# Substitutions in a nanobody against an archaeal HTH protein

The target was an HTH crp-type domain-containing protein from Methanobacteriales, possibly just one domain of it. Its site comprised two helical stretches and neighbouring loops, mixing hydrophobic, polar and charged side chains.

Target sequence: MKVFKKKGELTRFQILAEIAKGEPHLRQKDIAEKLGITVQAVSENIKNLVDDGYVETGFGSAKYKITKRGIEKVKGEASNLRKYADNVLETMNAYKSVWPAIAREPMKAGDKIWLEMDKGTLYATKKETSAYAEVLNDAKEGEDVALIRHEGTIELELGTVTIIRLPTINQGGSRSCNLERVLEIYNTGFDKIGAMGTVSRAVADKLGIEIDFEFATPEATAAAAKRGLNVMVFAVGKMTKSITRRLDSEGITYVIKDVLNGEASED

Starting nanobody: DVQLVESGGGLVQPGGSLRLSCAASESIASIKQLAWYRQGPGEQRELVAVILLDGLAYYADSVKGRFTISRDNAKNMVYLLMSNLRPEDTAVYYCNRDSRAPWGQGTQVTVSS

Here is the predicted structure of the unmutated complex.
């Protein structure tokens, strides 16, 4: 991921981005002051941007107008810059973070070891994988080990999420829930159970289903799925949007099951 | 922890009947969900029937009308009455309090002529 090979490319991007804001009466002097460069440097860059088809001049009262090609150029460069900044910040966090794992085998401080996720537990192993780290403390097989300078990507099949959409209290709450269908789904097997809302707790209590998380449930569900766990979540009515938005943003597969008694569900 | 021990399996002819028993080491009077599962050769374990404390029961489609789950809280027992058995019912049958609890040894049911 490469951003701005030359110093002039950054300045050119910054000038194009200022023009893209579409401010009326934008003067080269205004751009120069904002960027801390000379008016002559701004003028030369604008001339080049016009020549390259990123900027047009002479439109009514506007001195400069960004072209469609210019918009795409700014978006592309801005996206690359954001990705680069995110990568740097992630590297700094990983560099500083001490991560616990379970040792698959005996390890010594200073060892280079690899990482794998298995049933939601992070293991340190000498078998090479796509992610590695450095051991901070001696550990026997099965002991916790402190890891630092994690690099690479842990190879992991993401867990899936089954969302049970429950009737709202106005729809009759747990009394209007098809409890047999909930039991059928639950007993297909899940690693963790989440709940959102009061009706969800009532249904779980009626069926003897133990809830693993009921606070920050969208976040907890996403975290569990990212560790490879399959999660069932009870959600009431429109609360499903809160969790599906989070799951969508993290690329987590889910299905929604409606369990309204005897009727098709309402969206 | 409640220990659940399955028994009553055996060899039976197609169309026959068999009653499985599940003995609990402690009182089941407060256990809301008790269930029977089965696992055929090379297959994943699947739910067969579940019974709640209030008597609500659910059955897998493959066994509806042929199997009956019951519980006797006074004797700490769960039963599965299997009727009109078919070769595809051949499996190891397990009793459990829910799908997330540790599994026992199970009891083998073989339906064969």
């Amino acid at each position: 991921m490469k951003v701005f090979k030359k110093k002039g490319e950054l300045t050119r991007f910054q000038i194009l981005a200022e023009i893209a804001k579409g401010e009326p009466h934008l003067r080269q002097k205004d751009i120069a002051e904002k960027l801390g460069i000379t008016v002559q440097a701004v003028s030369e860059n604008i001339k080049n941007l016009v020549d390259d088809g990123y900027v047009e001049t002479g439109f009514g009262s506007a001195k400069y107008k960004i072209t469609k090609r210019g918009i795409e150029k700014v978006k592309g460069e801005a996206s690359n810059l954001r990705k680069y900044a995110d990568n740097v910040l992630e590297t700094m966090n990983a560099y500083k973070s001490v991560w616990p794992a379970i040792a698959r085998e005996p390890m010594k401080a200073g060892d280079k070891i690899w990482l794998e996720m298995d049933k939601g537990t992070l293991y340190a192993t000498k078998k090479e994988t796509s992610a590695y780290a450095e051991v901070l403390n001696d550990a026997k097989e099965g002991e916790d080990v402190a890891l630092i300078r994690h690099e690479g990507t842990i190879e992991l099949e993401l867990g899936t999420v089954t969302i049970i959409r429950l009737p709202t209290i106005n729809q009759g709450g747990s009394r209007s829930c098809n409890l047999e269908r909930v039991l059928e789904i639950y007993n297909t097997g899940f690693d963790k159970i989440g709940a959102m809302g009061t009706v969800s707790r009532a249904v779980a209590d009626k069926l003897g289903i133990e809830i693993d998380f009921e606070f920050a449930t969208p976040e907890a569900t996403a975290a569990a799925a990212k560790r490879g766990l399959n999660v069932m979540v009870f959600a009431v009515g429109k609360m499903t949007k809160s969790i599906t938005r989070r799951l969508d943003s993290e690329g987590i597969t889910y299905v929604i099951k409606d369990v309204l008694n005897g009727e098709a569900s309402e969206d | 922890d409640v220990q659940l021990v399955e028994s009553g399996g055996g060899l039976v002819q197609p169309g026959g009947s068999l009653r499985l028993s599940c003995a609990a080491s402690e009182s089941i009077a407060s256990i809301k969900q008790l269930a029977w599962y089965r696992q055929g050769p090379g297959e994943q374990r699947e739910l067969v029937a579940v019974i709640l404390l209030d008597g609500l029961a659910y059955y897998a489609d493959s066994v509806k009308g042929r199997f009956t789950i019951s519980r006797d809280n006074a004797k700490n027992m769960v039963y599965l009455l299997m009727s009109n058995l078919r070769p595809e019912d051949t499996a190891v049958y397990y009793c459990n309090r829910d799908s997330r609890a540790p599994w026992g040894q199970g009891t083998q049911v073989t339906v064969s002529s």

Every structure and effect described here was computed, so each is a plausible prediction that no measurement has verified. Numbering runs sequentially along each chain, without an antibody scheme: the binder ends at 113, and residues numbered higher belong to the target. Each mutant was built on and compared with the baseline, the best design so far.

## Q33W, L56H and R100E

The binder's Gln33, in CDR1, hydrogen-bonded to the target's Asn187 and Leu207 backbone, while Leu56, in CDR2, grazed Leu179 and Glu180. Arg100, in CDR3, hydrogen-bonded to Tyr186 and the Glu210 backbone and formed a salt bridge with Asp212.

I read this prediction as a large loss for binding. No reliable pose emerged. Glutamate would probably repel Asp212, although the bulky tryptophan could also have contributed.

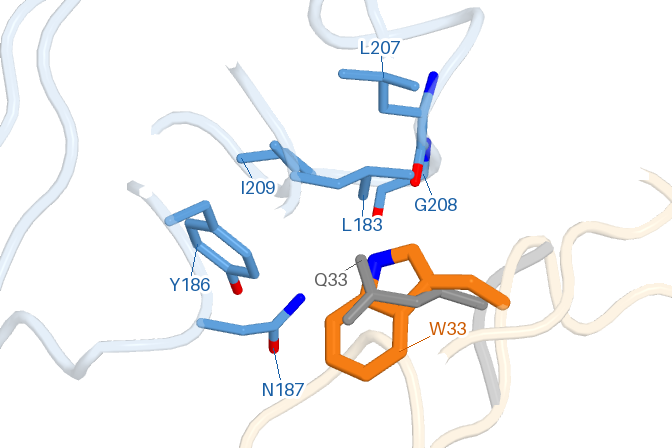
Q33W overlaid on the earlier pose near Asn187 and Leu207, with the old side chain gray, the new one orange and target residues blue. Throughout, dashed lines are the polar contacts of just the one model drawn; a bond that most other predictions lack is treated as absent in the text.

## A57P, Y58K and D98N

In CDR2, Ala57 brushed the target's Glu180, and Tyr58 lay against Glu180 and Glu184. Asp98, in CDR3, just reached Tyr186.

Predicted affinity declined sharply, and the binder could not be placed with confidence. Lysine's charge might have suited the glutamates, but losing the ring or constraining the backbone with proline perhaps mattered more.

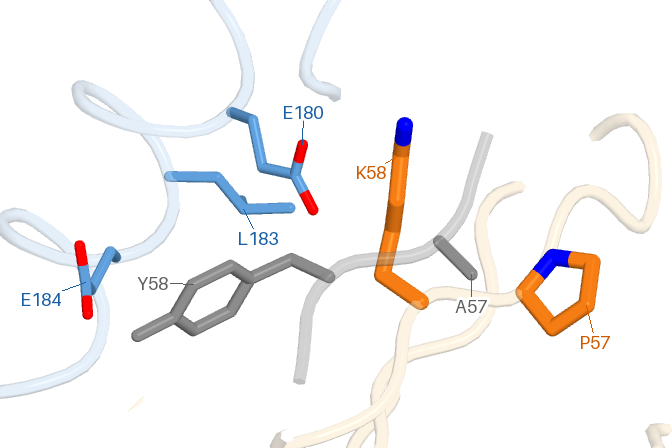
Y58K and A57P near the target's Glu180, Leu183 and Glu184.

## A57I, Y58F and S99Y

Ala57 and Tyr58 again started beside the target's Glu180, while Ser99, in CDR3, only skimmed Tyr186 and Asn187.

These substitutions stabilized the modelled complex and became the baseline. Phe58 packed against Leu179, Glu180 and Leu183, Tyr99 met Asn187 and Gly189, and Ile57 made no lasting contact. Phenylalanine plausibly suited the leucines, though its contribution was not isolated.

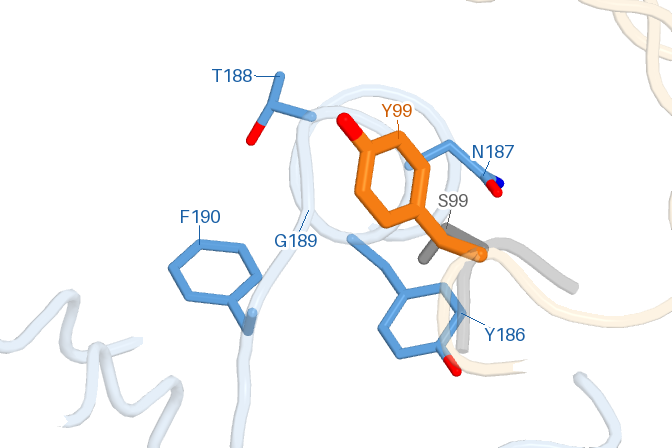
S99Y beside the target's Tyr186, Asn187 and Gly189.

## L53Q, L56E and Y99P

Neither Leu53 nor Leu56 in CDR2 touched the target consistently, whereas Tyr99 rested on Asn187 and Gly189.

The mutant appeared to boost predicted binding and was carried forward. Glu56 and the binder's unchanged Asp54 both formed salt bridges with the target's Lys206. Pro99 packed against Tyr186 and Asn187, while Gln53 stayed unengaged. The new charge pairs probably helped, even though the binder's Asp61 now approached the like-charged Glu180.

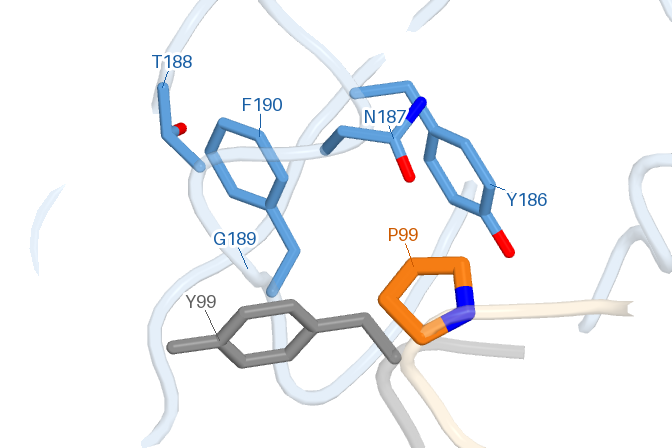
Y99P beside the target's Tyr186, Asn187 and Gly189.

## Q33L, E56Q and F58Y

Gln33 hydrogen-bonded to the target's Leu207 backbone, Glu56 paired with Lys206, and Phe58 covered Glu180 and Leu183.

Modelling suggested far poorer binding. Leu33 packed against Leu207 and Tyr58 kept the ring's contacts, but Gln56 disengaged and Asp54 lost its salt bridge too. Neutralizing position 56 seemed the likeliest cause.

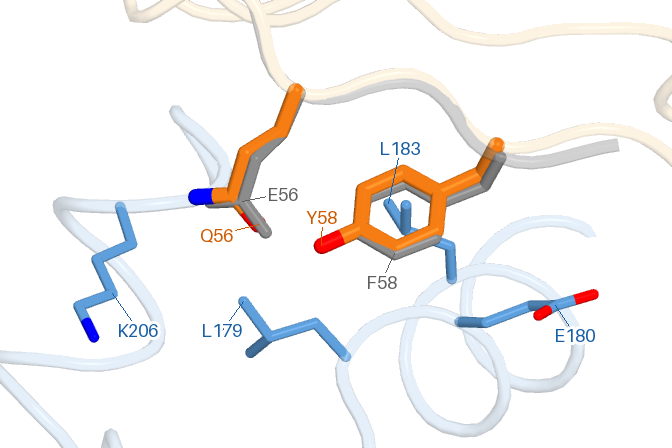
F58Y and E56Q with the target's Glu180, Leu183 and Lys206.

## D54N, D98G and P99N

Asp54 paired with the target's Lys206. Asp98 both hydrogen-bonded to and packed against Tyr186, and Pro99 sat against Tyr186 and Asn187.

The binder ended up binding worse in the model. Gly98 bonded to Tyr186 through its backbone, and Asn99 added a bond to the Asn187 backbone. However, both Lys206 salt bridges disappeared, as did hydrogen bonds from the binder's Lys32 and Arg100. The two acids in CDR2 may have depended on each other.

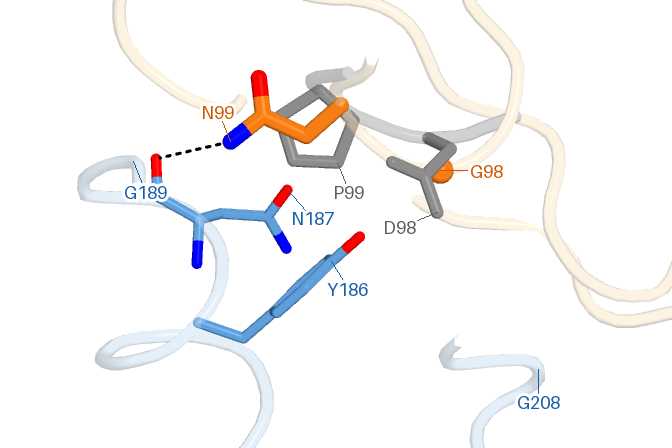
P99N and D98G near the target's Tyr186 and Asn187.

## Y59M and R100H

Tyr59, in CDR2, grazed the target's Glu180, while Arg100 linked Tyr186, Glu210 and Asp212.

I took the computed result as a large loss for binding. Met59 remained marginal, and His100 traded all of arginine's partners for Phe190. The binder's Lys32 and Asp98 also lost hydrogen bonds. Shorter and mostly uncharged, histidine probably could not span the same network.

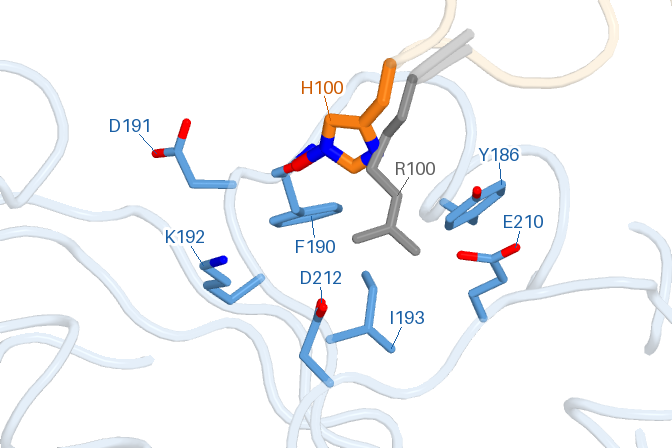
R100H among the target's Tyr186, Phe190, Glu210 and Asp212.

## V50Y, F58I and Y59F

Val50, in CDR2, lightly touched the target's Leu183, Phe58 packed against Glu180 and Leu183, and Tyr59 brushed Glu180.

Expected affinity fell steeply. Tyr50 packed against Leu183 and bonded to the Leu207 backbone, Ile58 met Leu179, Glu180 and Leu183, and Phe59 stayed peripheral. Yet the binder's Lys32 and Gln33 lost their bonds to the target backbone, and Leu47 left Asn187. The larger residue at 50 may have crowded them away.

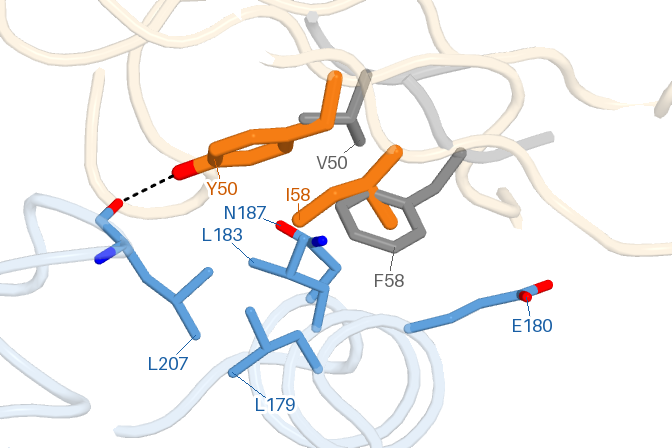
F58I and V50Y near the target's Leu179, Leu183 and Leu207.

## K32H, F58N and R100V

Lys32, in CDR1, bonded to the target's Asp205 backbone and lay against Gly208. Phe58 covered Glu180 and Leu183, and Arg100 held Tyr186, Glu210 and Asp212.

The combination greatly destabilized the predicted complex, leaving no trustworthy pose. Three contact points had changed together, so no substitution could be blamed alone.

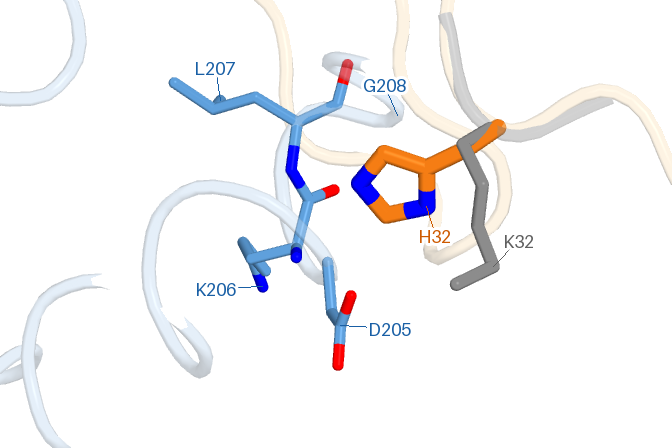
K32H overlaid on the earlier pose beside the target's Asp205 and Gly208.

## Q33L and P99I

Gln33 bonded to the target's Leu207 backbone, and Pro99 rested on Tyr186 and Asn187.

This pair appeared to strengthen modelled binding and became the baseline. Leu33 packed against both Leu183 and Leu207, and Ile99 kept proline's partners, although the binder's Lys32 lost its backbone bond and Leu47 left Asn187. Hydrophobic burial plausibly outweighed the lost bonds. Q33L had also featured in a much poorer mutant, suggesting that its companions caused that loss.

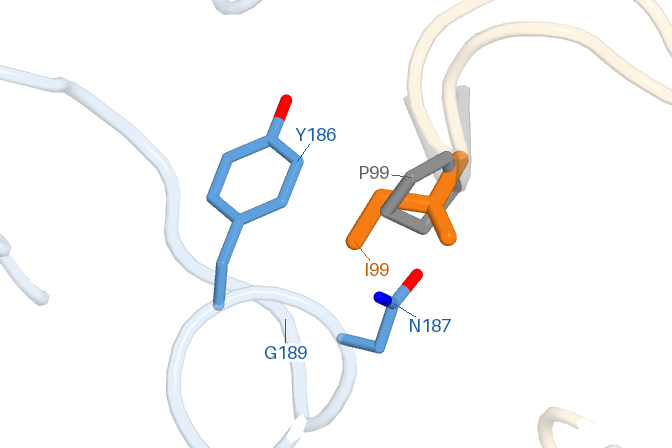
P99I beside the target's Tyr186, Asn187 and Gly189.

## V50T and D98Y

Val50 now packed against the target's Leu183, while Asp98 bonded to and lay against Tyr186.

The calculation suggested much poorer binding. The more polar Thr50 only grazed Leu183. Tyr98 bonded to Glu210 instead of Tyr186, and Arg100 lost its hydrogen bonds to both, perhaps displaced by the ring.

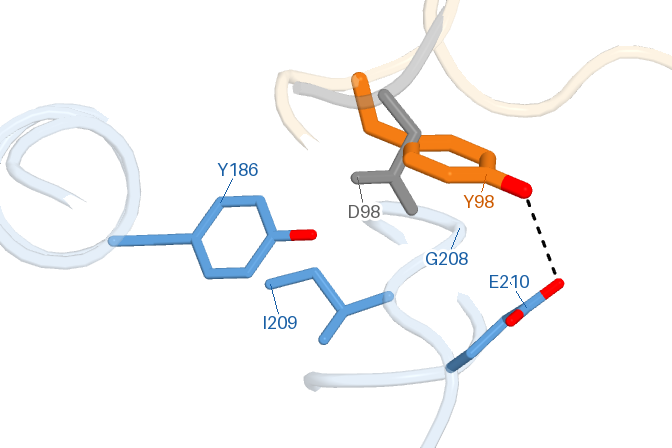
D98Y near the target's Tyr186 and Glu210.

## E56K, D98P and R100S

Glu56 paired with the target's Lys206, Asp98 engaged Tyr186, and Arg100 reached Tyr186, Glu210 and Asp212.

The binder was predicted to end up binding far worse, with no dependable pose. Lys56 would probably repel Lys206, and neither proline nor serine seemed able to rebuild the CDR3 network.

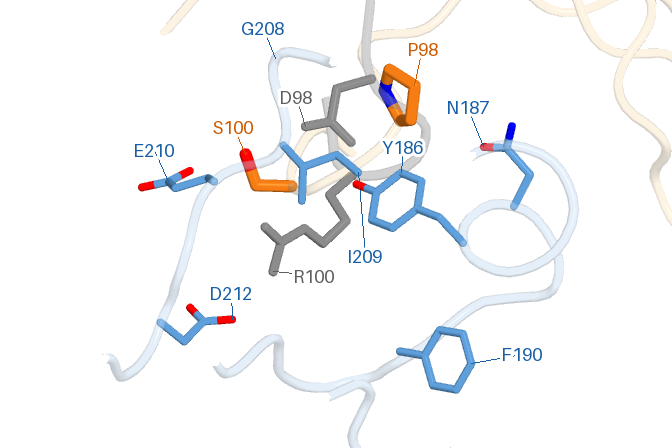
R100S and D98P near the target's Tyr186, Glu210 and Asp212.

## L33F, D54S and D98Y

Leu33 packed against the target's Leu183 and Leu207, Asp54 paired with Lys206, and Asp98 bonded to Tyr186.

To my eye, this prediction was a severe loss for binding. Without a credible pose, crowding by either new ring could not be separated from removal of the Asp54 charge.

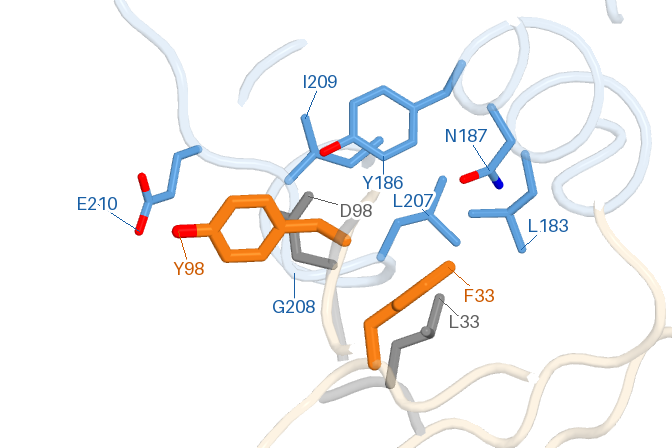
L33F and D98Y near the target's Leu183, Tyr186 and Leu207.

## E56D, D98T and I99L

Glu56 reached the target's Lys206, Asp98 bonded to Tyr186, and Ile99 lay against Tyr186 and Asn187.

Computed affinity declined. Leu99 kept the same partners, but Thr98 only brushed Tyr186 and Gly208, and Arg100 exchanged its hydrogen bonds for a salt bridge with Glu210. Both Lys206 salt bridges vanished, suggesting that aspartate was too short at 56 despite its charge.

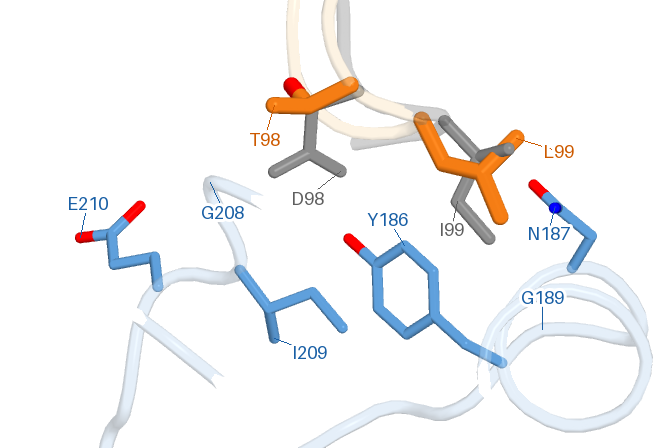
I99L and D98T near the target's Tyr186, Asn187 and Gly208.

## What this target wants

The best design was the Q33L and P99I mutant, which differed from the start by Q33L, L53Q, L56E, A57I, Y58F and S99I. Its predicted binding was far better than the starting nanobody's, with moderate confidence in the interface.

Final nanobody: DVQLVESGGGLVQPGGSLRLSCAASESIASIKLLAWYRQGPGEQRELVAVILQDGEIFYADSVKGRFTISRDNAKNMVYLLMSNLRPEDTAVYYCNRDIRAPWGQGTQVTVSS

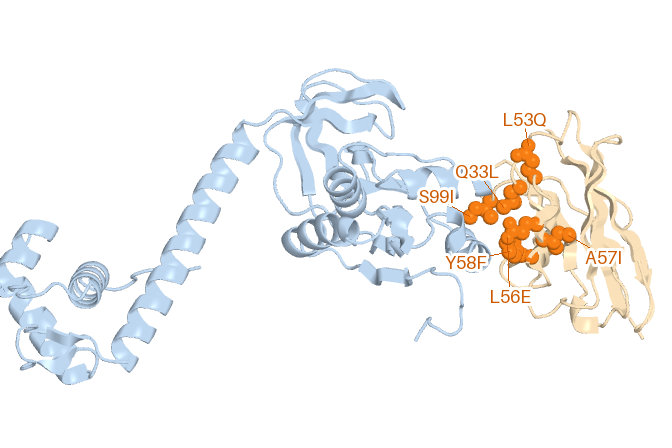
The final complex, with the target pale blue, the binder pale orange and side chains differing from the start as orange spheres.

The predictions favored hydrophobic cover for the target's Leu179, Leu183 and Leu207, supplied by the binder's Leu33, Val50, Leu52 and Phe58. Around this patch they favored complementary charges: Asp54 and Glu56 for Lys206, Lys32 for Asp205, and Arg100 for Asp212. The target's Tyr186 and Asn187 were served by hydrogen bonds from Tyr37, Asp98 and Arg100, with nonpolar packing from Ile99.

No substitution was tested alone, so the cautions remain inferences. The predictions argued against replacing Arg100 or Asp98, removing either acid facing Lys206, shortening Glu56, losing the ring at 58, and putting bulky aromatics at 33 or 50.